The target is a bacterial enzyme of the catechol 2,3-dioxygenase-like lactoylglutathione lyase family.

Target sequence: MQIQFIAGYGPIGPDPAATRRFWGDVIGLELDEIAPDYFHARDLDGAKVFGLWPLSQAAEATFGTAEWPADLPVPQSWIEFELESPEAVAAGAAELAEKGQRILVGPKVEPWGQSTARLLSPEGILVGLSYLPSFHES

Starting nanobody, numbered sequentially along its chain: EVQLVESGGGLVQPGGSLRLSCAASGFTFSNFDMSWVRQAPGKGLEWIGRIWYGGSTYYNPSLQSLVTISRDNSKNTLYLQMNSLRAEDTATYYCARLEGPLWAKIYWGQGTTVTVSS

Here is the predicted structure of the unmutated complex.
Amino acid sequence: MQIQFIAGYGPIGPDPAATRRFWGDVIGLELDEIAPDYFHARDLDGAKVFGLWPLSQAAEATFGTAEWPADLPVPQSWIEFELESPEAVAAGAAELAEKGQRILVGPKVEPWGQSTARLLSPEGILVGLSYLPSFHES
Amino acid sequence: EVQLVESGGGLVQPGGSLRLSCAASGFTFSNFDMSWVRQAPGKGLEWIGRIWYGGSTYYNPSLQSLVTISRDNSKNTLYLQMNSLRAEDTATYYCARLEGPLWAKIYWGQGTTVTVSS
């Protein structure tokens, strides 16, 4: 698979208030609340998004429930890689599965038009493959 | 074009309950996560909660005992049930359409005003 860029990176945690206090007040990032308890860092280079992701929302996006499965490592961070096309996301997920990786969700085209697949790294990072059309418009 | 039209606001007594509606048009409603947001006079925006396209919900922890968000995809309608209303719940209430869990491009409704007063 060919990774184009880092679409997103950030912490995952079970206590959104504590996470917001650390990254906003202690580290000093300017944060915008994009959805309830989900924040983007404003104007921070290095990825399209630096996002503070509540664990319950990451579980919902991955498994369709607010509870992270007890038999899987709990992630403390996420990274999402942007690929060139929806077909590249599907092919990338298939390549990872052939290499022995457990794909937790997808590959699929989400109702809003994004292609997604997610897995855990050996470090417990929640890794995503993505094609979001709005990231490829010039 | 995307349109979101809130209704059901008005004057209500403290301790009362109110159900707000948001009629959606111009897009496939069932494909999108939706949210409720409010803005009290002279204050910033306060997110109330989010409902995933599959129906699961996530609430602002400070409000979760007071509110319930639901959707009826057959009617293209989002709902907000509010209970035990207080004077500090006086605000303009907006529904919002989100573009997935991480990449919110937010489309806003025009708002409906709720006044909690005796």

All structures and binding effects described here are computed predictions, not measurements.

What does Y53V/L102F, in CDR2 and CDR3, do to the starting design?

Prediction: The modelled interface deteriorates, so the start remains the running best. Binder Y53 originally rests against target P111, while binder L102 nestles among target Y38, W53 and W78 and hydrogen-bonds through its backbone to target Y38 and H40. The mutant cannot be placed reliably on the target, and either replacement could be responsible.

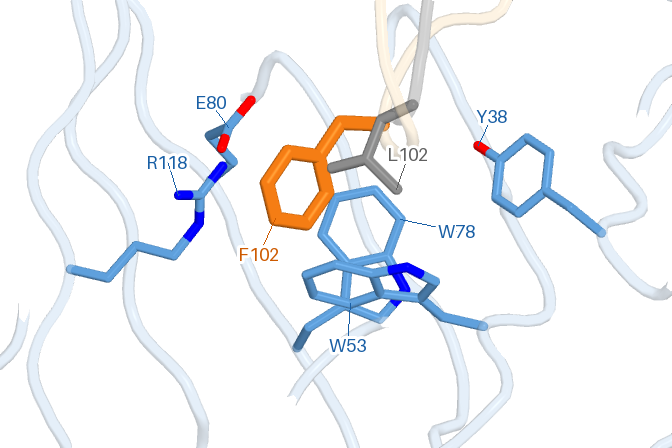
L102F beside target Y38, W53 and W78, with the old side chain gray, the new one orange and target residues blue. Dashes in these pictures mark polar contacts in a single prediction; the text goes by what most predictions agree on, which may be fewer bonds.

How does the CDR3 pair G100Y/L102I fare?

Prediction: It is disfavored by the calculation. Binder G100 only grazes target W112. Tyrosine adds a large ring there, and isoleucine moves the branch at 102 next to the hydrogen-bonded backbone. Either might distort the loop, but no dependable pose is available to check.

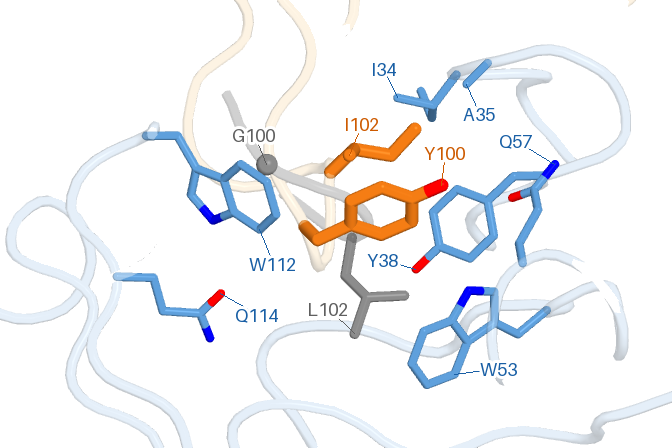
G100Y/L102I among target residues including Y38, W53 and W112.

What if W52N/G100F removes an aromatic side chain from CDR2 and adds one to CDR3?

Prediction: This is a predicted loss. Binder W52 has no consistent target contact in the starting design, and G100 has very little. With the mutant's placement uncertain, contacts do not explain the result.

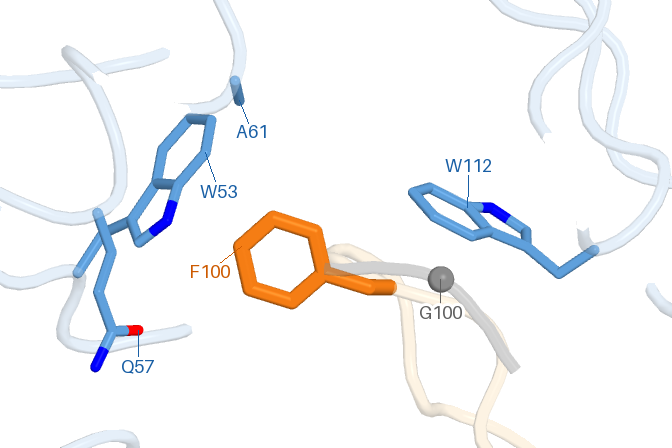
G100F with target W53, Q57, A61 and W112.

What is the effect of L102K alone?

Prediction: The replacement is predicted to be deleterious. No convincing binding mode emerges. Leucine sits against the aromatic rings of target Y38, W53 and W78, where burying lysine's charged tip would probably be costly.

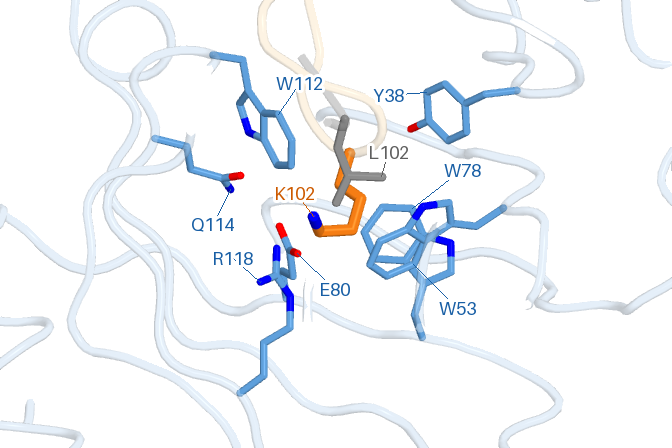
L102K amid target Y38, W53, W78, E80 and R118.

How does the interface respond to N31V/F32M in CDR1?

Prediction: The modelled interface improves, and this mutant becomes the running best. Binder V31 still touches target P111 but lacks asparagine's hydrogen bond to its backbone. Binder M32 takes over phenylalanine's contact with target W112. Flexible methionine may fit that ring better, although the pair does not separate the two effects.

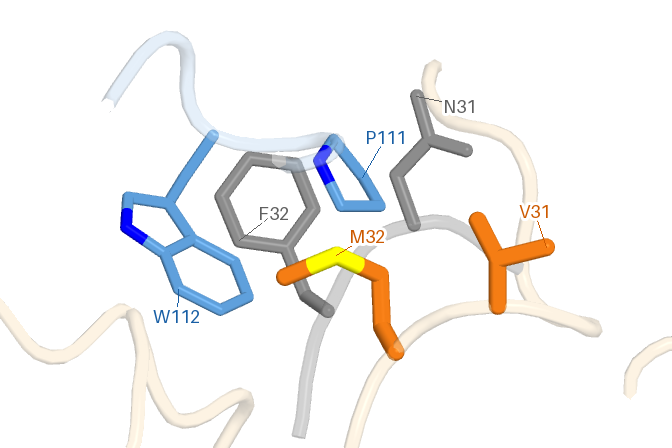
N31V/F32M next to target P111 and W112.

What happens with S56I/Y58T in CDR2?

Prediction: A large loss is predicted. In the running best, binder S56 hydrogen-bonds to target E60, and binder Y58 lies against target P36 and D37, hydrogen-bonding to the latter. The mutant has no trustworthy pose. Isoleucine lacks a hydroxyl and threonine lacks tyrosine's reach, so both links to these acidic residues may be broken.

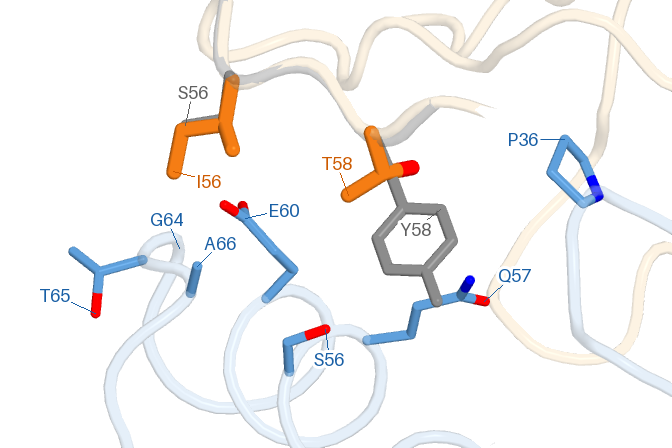
S56I/Y58T overlaid on the earlier design's pose, with target P36, Q57 and E60.

What does G100I do by itself?

Prediction: It is strongly disfavored by the calculation. The light touch between binder G100 and target W112 hardly accounts for this, and the mutant's position is unresolved. CDR3 may need glycine's small size or backbone freedom, neither of which isoleucine offers.

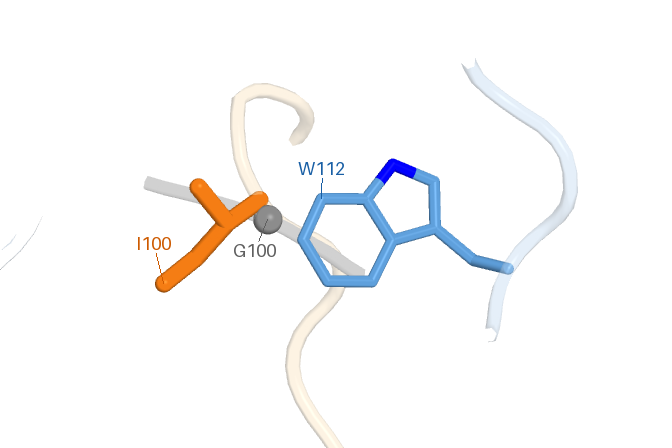
G100I superimposed on the earlier design's pose beside target W112.

How does W103S in CDR3 compare with the running best?

Prediction: The modelled interface deteriorates. Binder W103 occupies a largely nonpolar pocket formed by target A7, V49, W78, E80, L132 and F135, donating a hydrogen bond to E80. Serine would presumably leave much of this space empty, though the mutant cannot be positioned with confidence.

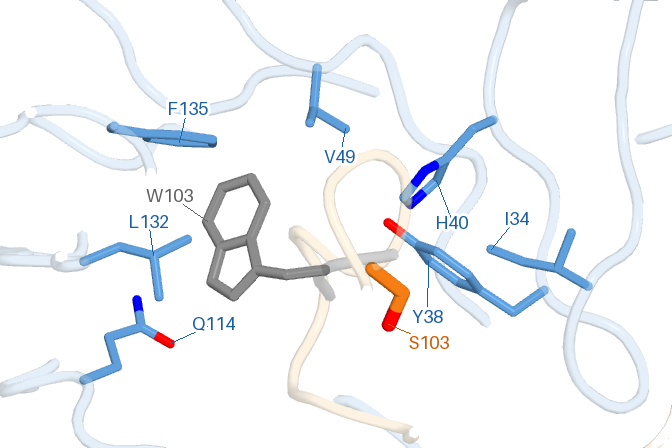
W103S with target residues including V49, L132 and F135.

What comes of V31I/R50Y, spanning CDR1 and CDR2?

Prediction: The pair is predicted to be highly deleterious. Binder V31 contacts target P111, and binder R50 contacts target P36. Exchanging a flexible, charged arginine for a rigid ring is the bigger chemical change, but without a reliable pose or separate mutants, neither replacement can be blamed.

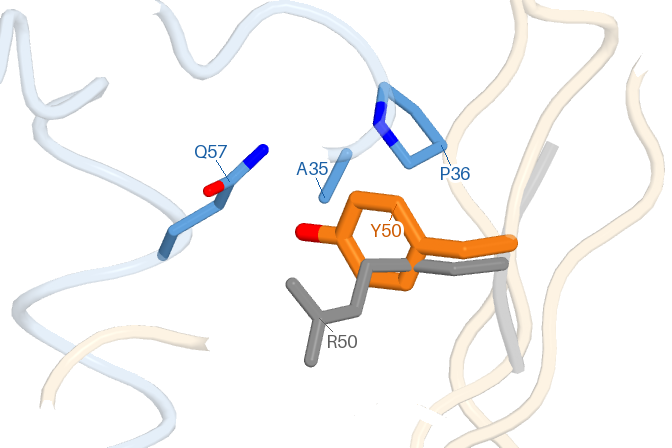
R50Y near target A35, P36 and Q57.

And G54T/W103F, spanning CDR2 and CDR3?

Prediction: A large predicted gain makes this the running best. Binder F103 keeps tryptophan's pocket contacts and also reaches target G8, while giving up the hydrogen bond to target E80. Binder T54 just brushes target E60, whereas glycine had no stable contact. The smaller ring may sit more comfortably in the pocket, but threonine could also contribute by shaping CDR2, so the credit belongs to the pair.

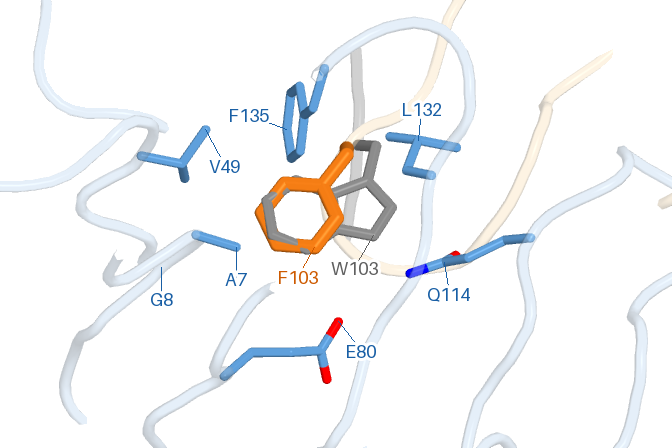
W103F surrounded by target A7, G8, V49, E80, L132 and F135.

What follows from the binder replacement S56Y?

Prediction: The modelled interface deteriorates sharply. Tyrosine lies against target E60 and A66 but loses serine's hydrogen bond to E60. Binder T54 picks up a bond to that glutamate, apparently without compensating. A small hydroxyl-bearing side chain seems to suit this spot better than extra contact surface.

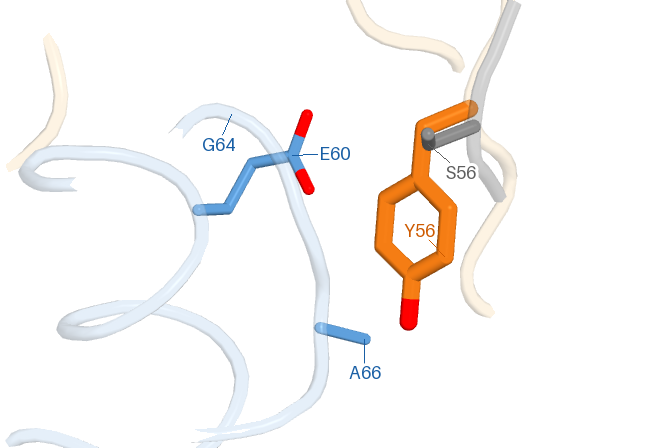
S56Y alongside target E60, G64 and A66.

Where does G100S/L102I stand?

Prediction: The calculation disfavors it heavily. No credible pose shows what becomes of binder L102's aromatic contacts and backbone hydrogen bonds. Both replacements are chemically modest, which suggests that this stretch of CDR3 has tight shape requirements at one or both positions.

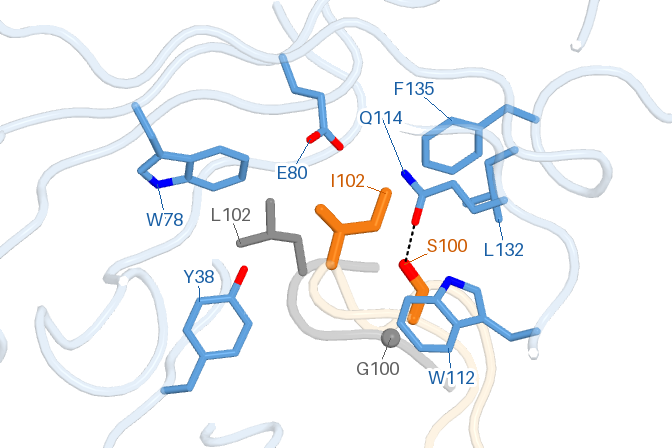
G100S/L102I with target residues including Y38, W78 and W112.

What does V31D/L102F change?

Prediction: It brings a predicted loss. Binder D31 stays against target P111. Binder F102 touches target W78 and E80, but loses leucine's contacts with target Y38 and W53 and the backbone bonds to Y38 and H40. Binder P101 gains a backbone bond to target Y38 while leaving A61, and binder F103 loses target A7 and G8. The ring appears to rearrange the loop, although aspartate may share the cost.

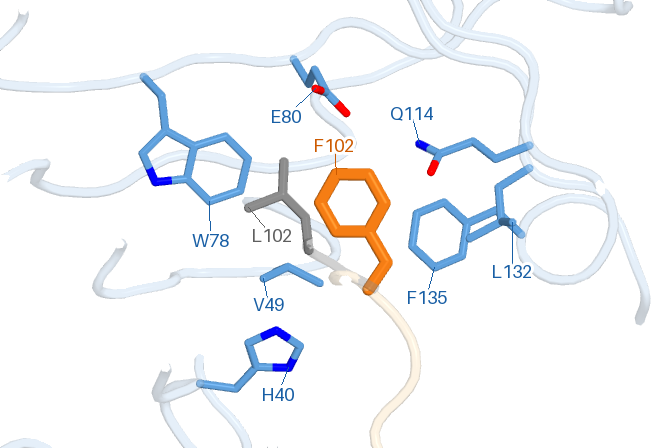
L102F among target H40, V49, W78 and E80.

What happens when V31N puts asparagine back in CDR1?

Prediction: It is predicted to be beneficial and is carried forward as the running best. Binder N31 keeps the contact with target P111 and restores the hydrogen bond to its backbone, while binder Y53 gains contact with target W112. This hints that the earlier N31V/F32M gain came despite the valine.

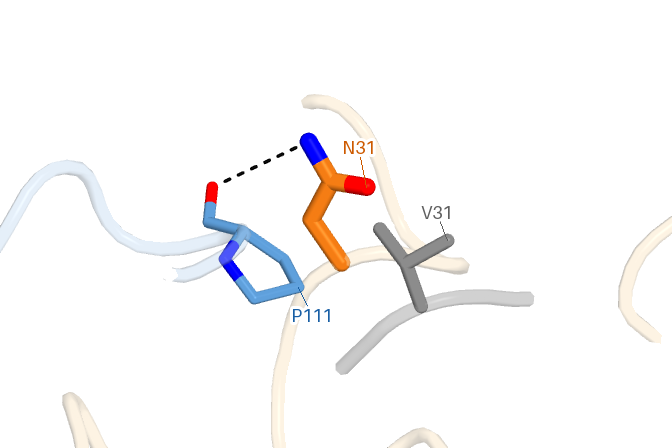
V31N beside target P111.

How does N31D, from amide to acid, fare?

Prediction: It is disfavored by the calculation. Aspartate still touches target P111, but the hydrogen bond disappears, plausibly because a carboxylate cannot donate to a backbone carbonyl. Binder Y53 also loses target P111 and W112, although binder E99 now meets W112.

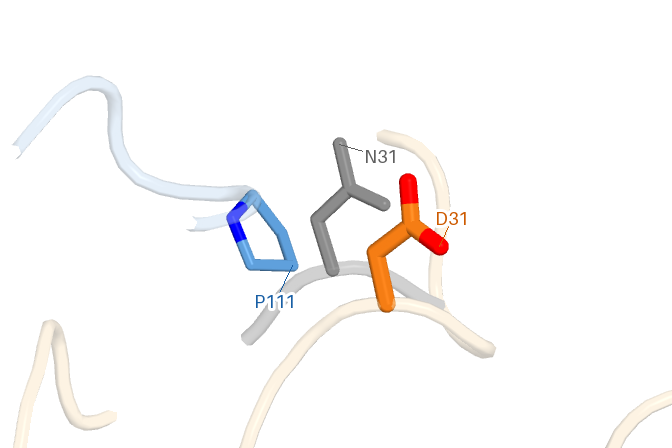
N31D beside target P111.

What is the effect of two nonpolar replacements, N31I/S56L?

Prediction: The result is a predicted loss. Binder I31 touches target P111 and binder L56 touches target E60, T65 and A66, but neither retains its predecessor's hydrogen bond. Binder M32 and Y53 lose their contacts with the target's P111–W112 loop. A new hydrogen bond from binder W52 to target E60, and a contact from binder E99 to target W112, seem insufficient to offset this.

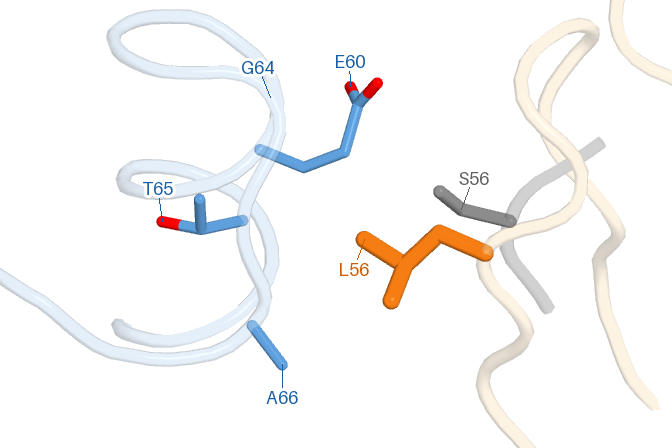
S56L with target E60, G64, T65 and A66.

What does Y58R/F103Y do?

Prediction: The modelled interface deteriorates. Binder R58 only skims target P36 and loses tyrosine's bond to target D37. Binder Y103 hydrogen-bonds to target E80 but no longer touches G8 or W78. The nanobody shifts: its framework L45 engages target D32 and E33, while its N31 leaves target P111 and its W47 loses a bond to the backbone of target E33. Either replacement could drive the shift.

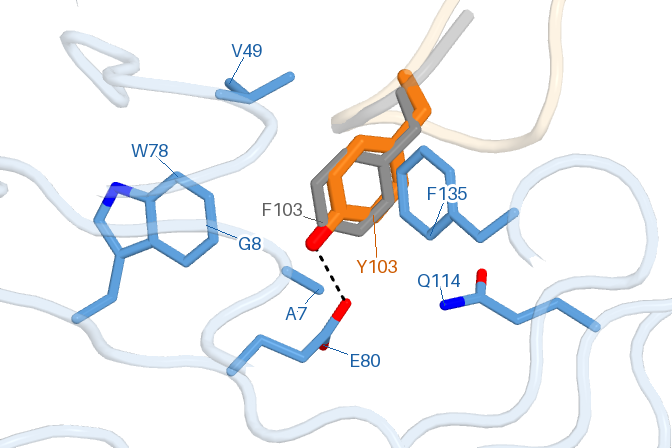
F103Y amid target A7, G8, V49, W78, E80 and F135.

Which design ranks highest overall?

It carries F32M/G54T/W103F, a large predicted gain over the start, and its interface is modelled with confidence.

Final sequence: EVQLVESGGGLVQPGGSLRLSCAASGFTFSNMDMSWVRQAPGKGLEWIGRIWYTGSTYYNPSLQSLVTISRDNSKNTLYLQMNSLRAEDTATYYCARLEGPLFAKIYWGQGTTVTVSS

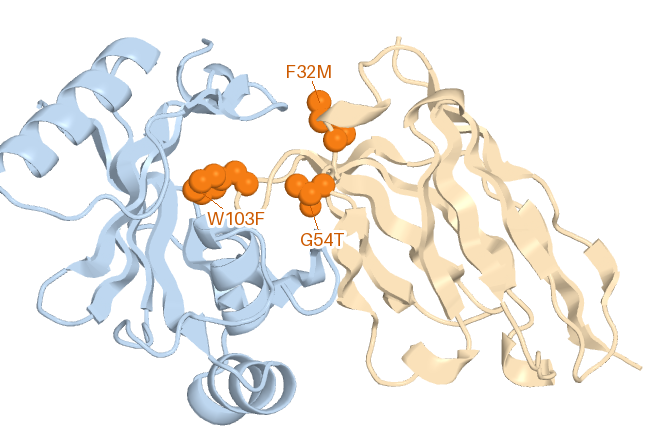
The whole final complex, with the target pale blue, the binder pale orange and side chains that differ from the start as orange spheres.

What does this target want from a binder?

The predictions favor a closely fitting, nonpolar CDR3. Binder P101 meets target W53, A61 and W112. Binder L102 lies among aromatic rings with its backbone bonded to target Y38 and H40, and binder F103 fills the neighboring pocket. Every mutant that replaces G100 or L102 is disfavored, though only G100I and L102K are tested alone. Position 103 appears to need a hydrophobic ring, with phenylalanine, introduced together with T54, ranking best.

Around this core, the calculations favor well-placed hydrogen-bond donors: binder N31 for the backbone of target P111, binder S56 for target E60 and, less directly tested, binder Y58 for target D37. Binder M32 and Y53 cover target W112, while the binder's framework W47 lies along target E33 to P36.

The predictions argue against a side chain at binder position 100, charge or altered shape at 102, a small polar residue at 103, and trading the donors at 31 and 56 for nonpolar surface, bulk or, at 31, an acid.